Biochemist: How does a small helical binder cover exposed hydrophobic side chains on a target's strands while accommodating the charged loops around them? That is the problem posed by this DUF551 domain-containing protein from Lachnospiraceae.

Target sequence: MQELEKILEEIDKEIAKERVICEDLEDTPGWRLYEKTMNRAKDIIRKHMNGGWIPCEKRMPDKEEYCGGDSRGIPWLKRLEIAYMTDTVEYIHGCYDGCKWFDKRYGKIENVIAWKIHEPYHPERRR

Starting minibinder: MRREEAEELFADYYEVMQIAREEGDYFNYFFIANHYIELVNPELAAELDALSDSPDMNYDAVDDFARRALASA

Predicted structure:
Amino acid sequence: MQELEKILEEIDKEIAKERVICEDLEDTPGWRLYEKTMNRAKDIIRKHMNGGWIPCEKRMPDKEEYCGGDSRGIPWLKRLEIAYMTDTVEYIHGCYDGCKWFDKRYGKIENVIAWKIHEPYHPERRR
Amino acid sequence: MRREEAEELFADYYEVMQIAREEGDYFNYFFIANHYIELVNPELAAELDALSDSPDMNYDAVDDFARRALASA
Repeated sequence: MQELEKILEEIDKEIAKERVICEDLEDTPGWRLYEKTMNRAKDIIRKHMNGGWIPCEKRMPDKEEYCGGDSRGIPWLKRLEIAYMTDTVEYIHGCYDGCKWFDKRYGKIENVIAWKIHEPYHPERRR
Repeated sequence: MRREEAEELFADYYEVMQIAREEGDYFNYFFIANHYIELVNPELAAELDALSDSPDMNYDAVDDFARRALASA
């Protein structure tokens, strides 16, 4: 566990170094691809540490994680697994739009503390 | 953007918007419509986005914004 945390810290240090070097390129497709790739690598590591949950205080979802599109490129918000705090930790599936968390039935979700990529059930695996 | 292009995009976007509405997914409805409006009339999209938390916003208000964007093309 601590060794995986150190690996995550080393990855963060490398991203920070690259961000300084590429400051003028930050909004380019090349930088977006680099950042996406590095975030995916970190998410693989987190999956082995804490069941794939990402604390909001460490990282919010990026656009590629919270938003998809149909074959025509028309956007649709993806469902994520969400942990939020009331008197206890509670769980819901819902969406993030870059600013707020919500579910179509529940509405706005307050006090979100962690999120996770939703992995859909594959019926063939049960067979 | 040409009016014909805006009309073609509207038809595609409105179809997806209606799917979200049928599912009762207002937040996704708003998100999809705002994306259309951003393509056609970015200033109007900014206006809609500023109203995202307004109690006066509903499906019909969002439709009005999308149709105003089309009309501005």

Structural biologist: The site includes the target's I74, P75, W76 and L77, bordered by R72, D97, K100 and K104. All the structures are computed, as is every verdict on whether binding improves, worsens or holds. Each variant is compared with the parent sequence, the best design up to that point.

Biochemist: Take the binder's first helix. What about Y to Q at position 13 with A to G at position 20?

Structural biologist: The pair is predicted to be strongly deleterious. In the parent, Y13 rests against the target's I74 and P75, and A20 against W76. The variant cannot be placed reliably. Lost nonpolar surface or glycine's destabilizing effect on helices could be responsible.

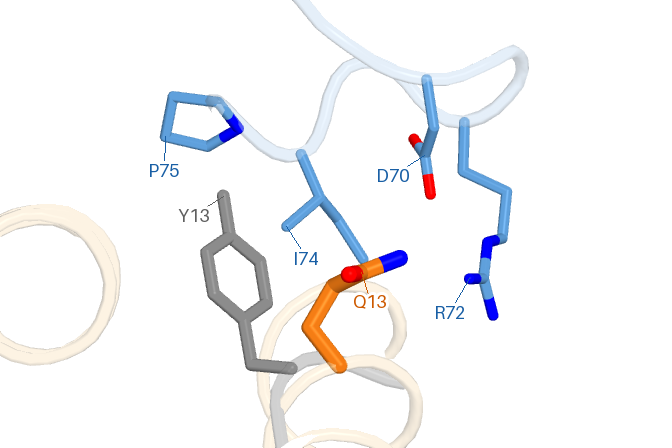
Y to Q at position 13, overlaid on the parent's pose near target R72, I74 and P75, with the old side chain gray, the new orange and target residues blue. Only one of the repeated predictions is pictured each time, with dashes for its possible hydrogen bonds; the discussion ignores those that don't recur across predictions.

Biochemist: And E to R at position 15, with I to F at position 32 in the second helix?

Structural biologist: That underperforms badly in silico, with no dependable binding arrangement. E15 forms a salt bridge with target R72, and I32 touches W76. Arginine may repel R72, and phenylalanine may crowd W76, but their effects cannot be separated.

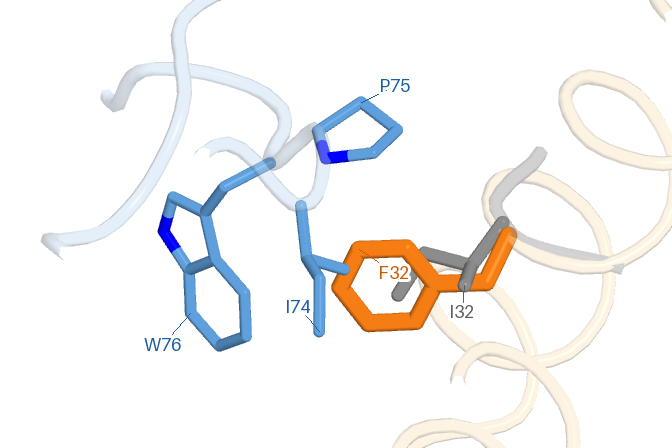
I to F at position 32, with target I74, P75 and W76.

Biochemist: What does N to D at position 28, in the second helix, do alone?

Structural biologist: It is expected to hurt greatly. N28 lies against target W76 and L77 and hydrogen-bonds to the L77 backbone. The variant's placement is uncertain, but aspartate lacks the amide's hydrogen-bond donor and would bring charge into a greasy patch.

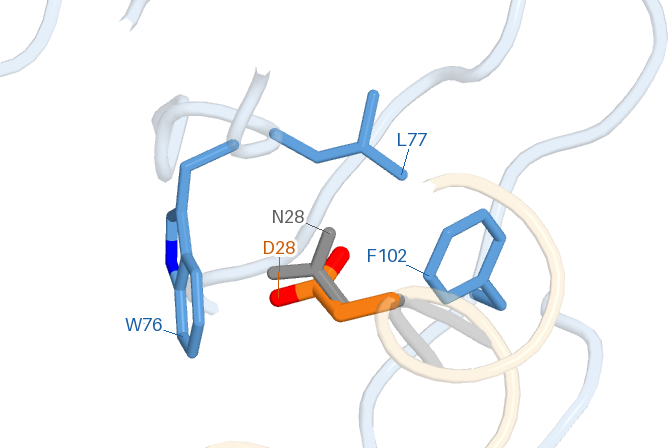
N to D at position 28, overlaid on the parent's pose beside target W76, L77 and F102.

Biochemist: How about Y to N at position 13 and E to D at position 15?

Structural biologist: This comes out far behind in the prediction, again without a trustworthy complex. Asparagine removes the ring covering target I74 and P75, while aspartate keeps its charge but has less reach toward R72. Either could matter.

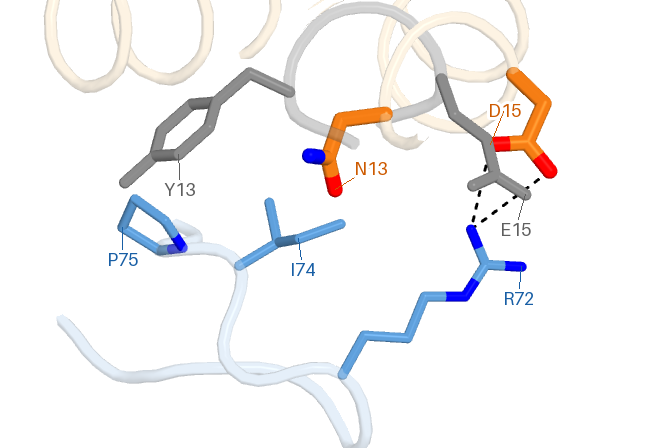
Y to N at position 13 and E to D at position 15, with target R72, I74 and P75.

Biochemist: Suppose we combine E to F at position 23, in the first helix, with F to G at position 31, in the second.

Structural biologist: That is expected to be a weaker binder. Originally E23 pairs with target K104, and F31 covers C67, P75 and L77. The variant docks differently, with F23 against target Y34, T37 and M38 and G31 just grazing I7. Losing both a salt bridge and a ring plausibly unseats it.

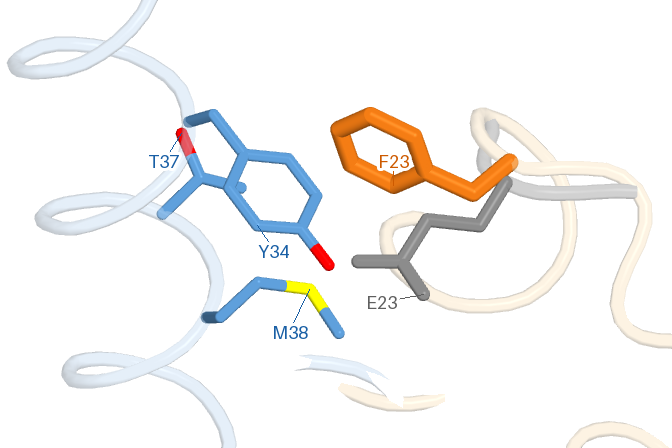
E to F at position 23, with the parent overlaid on the variant's pose near target Y34, T37 and M38.

Biochemist: What about Y to H at position 13 with I to L at position 19, both in the first helix?

Structural biologist: This outperforms the parent in silico and becomes the new parent sequence. H13 keeps target I74 but gives up P75, and L19 touches W76 as isoleucine did. The binder's F27 also loses contact with K100. These contacts don't explain the gain. Leucine's greater helix preference might contribute, but neither change can be credited alone.

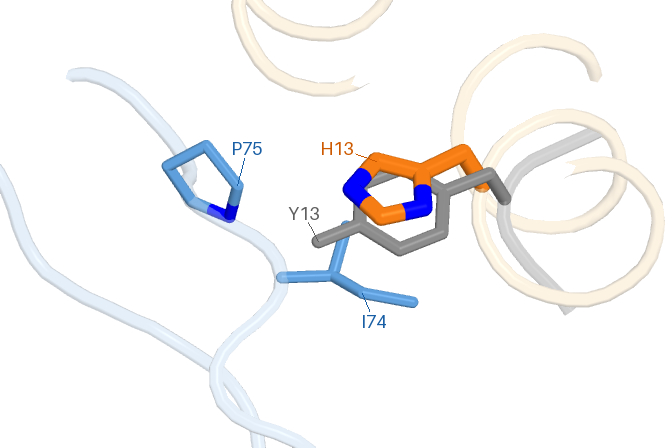
Y to H at position 13, with target I74 and P75.

Biochemist: From there, V to L at position 16, in the same helix?

Structural biologist: It is predicted to be highly deleterious. V16 fits against target I74 and W76, whereas leucine touches I74 and D70 and loses W76. The longer side chain apparently suits this space poorly.

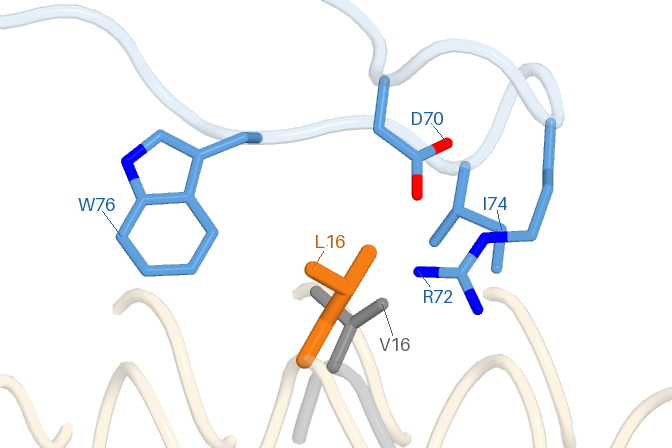
V to L at position 16, with target D70, R72, I74 and W76.

Biochemist: And H back to Y at position 13, with N to D at position 28?

Structural biologist: The variant falls far behind in the prediction and has no reliable docked position. It alters the contact with target I74 and removes the amide that bonds to L77. Aspartate was damaging alone, making it the likelier culprit.

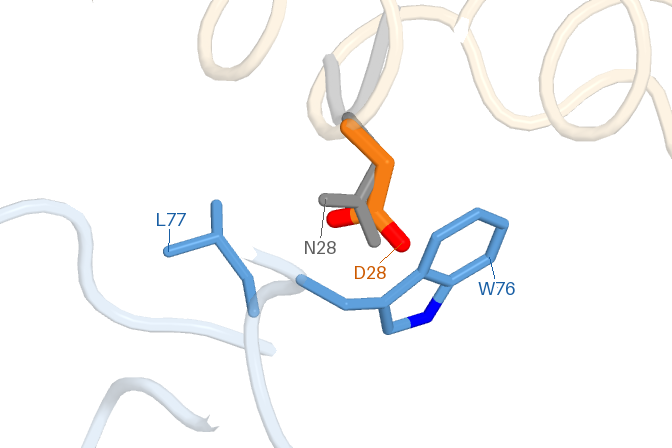
N to D at position 28, overlaid on the parent's pose beside target W76 and L77.

Biochemist: How does E to K at position 15 fare with F to L at position 27, in the second helix?

Structural biologist: Together they are expected to hurt severely, and the complex is uncertain. Lysine reverses the charge facing target R72, while leucine removes a ring that lies against F102, D103 and G107. Both are plausible liabilities.

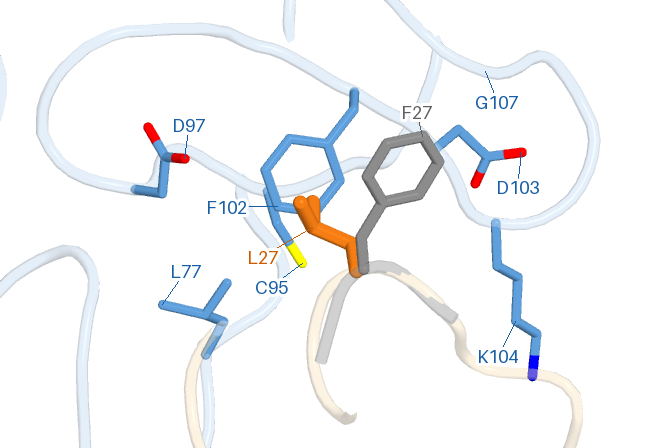
F to L at position 27, overlaid on the parent's pose near target F102, D103, K104 and G107.

Biochemist: What about N to Q at position 28?

Structural biologist: That is expected to be a stronger binder, and it is carried forward into the parent sequence. Glutamine preserves the contacts with target W76 and L77, including the backbone hydrogen bond. Since the partners are unchanged, I can only infer that the extra methylene positions the amide better or suits the helix.

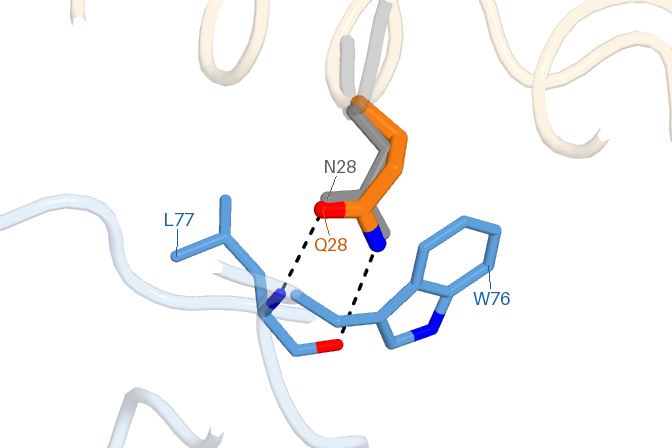
N to Q at position 28, with target W76 and L77.

Biochemist: On that parent, V to L at position 16 with F to L at position 31?

Structural biologist: This underperforms by a wide margin in silico. L16 again loses target W76. F31 spans C67, P75, L77 and D97, but leucine reaches only L77. The binder's F27 picks up D103, while E23 loses both W76 and its K104 salt bridge. Position 16 could account for the drop, so the cost at 31 is unclear.

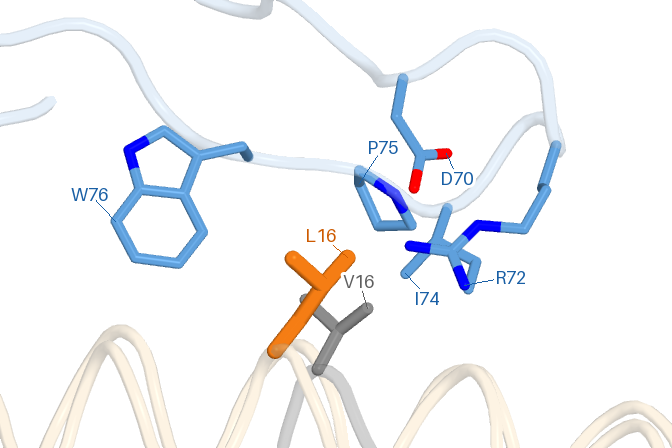
V to L at position 16, with target D70, I74, P75 and W76.

Biochemist: And Q to K at position 28?

Structural biologist: The prediction puts it far behind. Lysine still touches target W76 and L77, but the backbone hydrogen bond disappears, as does the salt bridge between binder E23 and target K104. Length alone seems no substitute for a neutral amide.

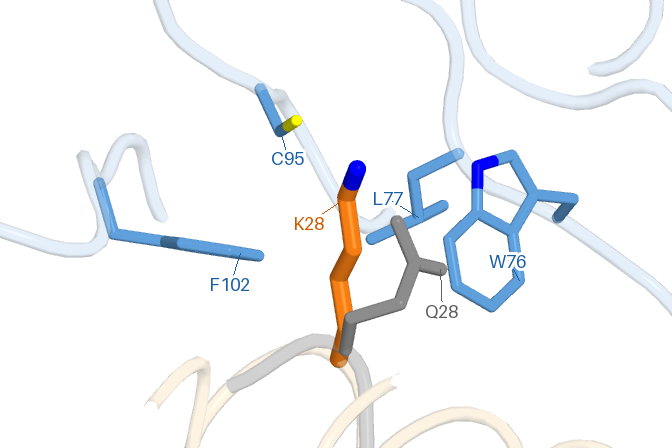
Q to K at position 28, with target W76, L77 and F102.

Biochemist: What happens with F to W at position 31?

Structural biologist: It is expected to be a much weaker binder. Tryptophan keeps target C67, P75, L77 and D97, and the binder's D12 even gains I74. The contacts leave the loss unexplained, though the larger ring may fit awkwardly.

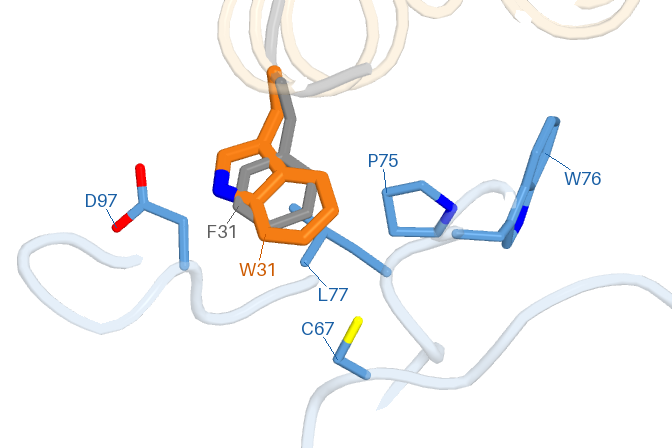
F to W at position 31, with target C67, P75, L77 and D97.

Biochemist: And F to E at position 31?

Structural biologist: That too is predicted to be strongly deleterious. Glutamate keeps target L77, loses C67 and P75, and puts negative charge near D97. The binder's L19 also leaves W76. Repulsion probably compounds the loss of hydrophobic cover.

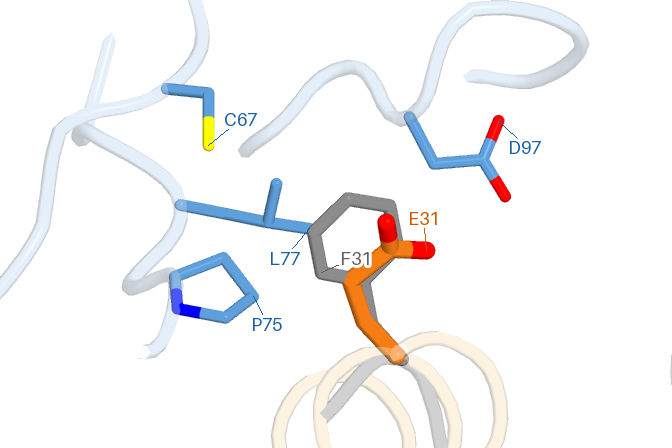
F to E at position 31, with target C67, P75, L77 and D97.

Biochemist: What about D to E at position 12, in the first helix?

Structural biologist: It is predicted to be roughly neutral, and the parent stays. Glutamate still touches target R72 but loses aspartate's salt bridge. That pairing may be dispensable, perhaps because the binder's E15 also engages R72.

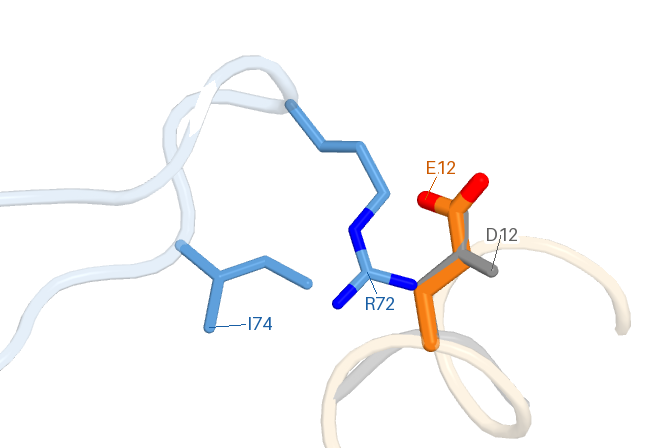
D to E at position 12, with target R72 and I74.

Biochemist: How about F to E at position 27 with Q back to N at position 28?

Structural biologist: The pair underperforms heavily in silico. Where F27 touches target K100, F102 and G107, glutamate forms a salt bridge with K100 and keeps F102 but loses G107. N28 retains W76, L77 and the hydrogen bond. The new ion pair seemingly cannot offset losing the ring and the preferred glutamine together.

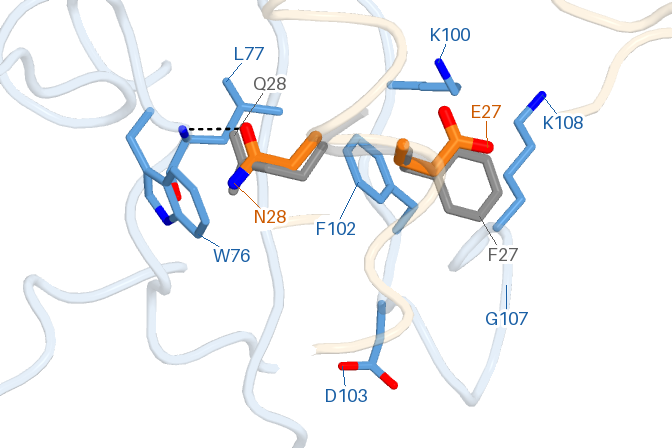
F to E at position 27 and Q to N at position 28, with target W76, L77, K100, F102 and G107.

Biochemist: And Q to G at position 28 with H to E at position 35, farther along that helix?

Structural biologist: This is expected to hurt substantially. Glycine gives up target W76, L77 and the hydrogen bond, merely brushing F102. E35 keeps histidine's contact with P75 and adds a salt bridge to K63. Elsewhere on the binder, D12 gains I74, but E23 loses W76 and F31 loses P75. I suspect the missing amide, though neither change is isolated.

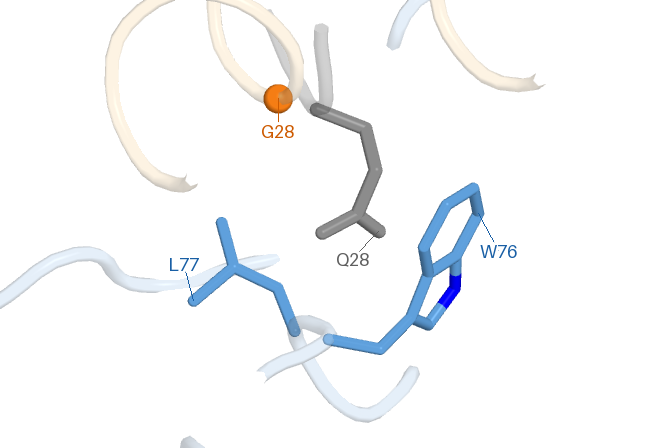
Q to G at position 28, with target W76 and L77.

Biochemist: Which design is best overall?

Structural biologist: The one combining Y to H at position 13, I to L at position 19 and N to Q at position 28. It comes out far ahead of the start in the prediction, with a confidently modelled interface.

Final sequence: MRREEAEELFADHYEVMQLAREEGDYFQYFFIANHYIELVNPELAAELDALSDSPDMNYDAVDDFARRALASA

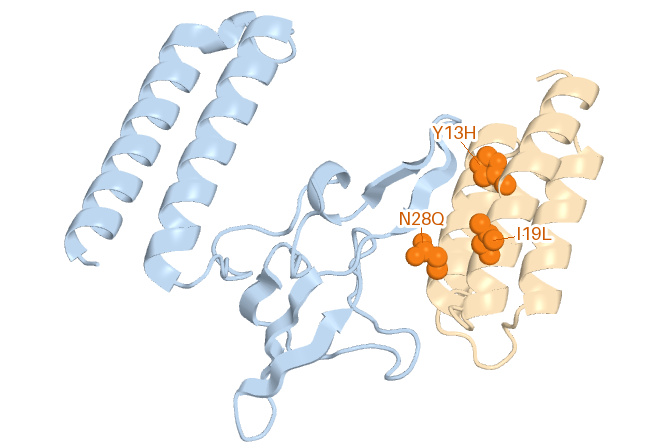
The final complex, with the target pale blue, the binder pale orange and side chains that differ from the start as orange spheres.

Biochemist: So what does this target want from a binder?

Structural biologist: The predictions favor close-fitting cover over the target's strand from I74 to L77. The binder's V16, L19, A20 and I32 gather around W76, while H13 meets I74 and H35 meets P75. Position 28 does best with glutamine, a neutral amide bonding to the L77 backbone. Phenylalanine suits position 31 and, on less direct evidence, position 27. Around the edge, the binder's acidic D12 and E15 pair with target R72, E23 with K104, and D53 with K108, although position 12 tolerates glutamate.

The predictions disfavor leucine at 16, tryptophan or glutamate at 31, and either charge at 28. Positive charge at 15 and glycine in the contacting helices also look risky, though they appear only in paired changes. Avoid giving up a well-fitted ring or the backbone hydrogen bond for an extra salt bridge.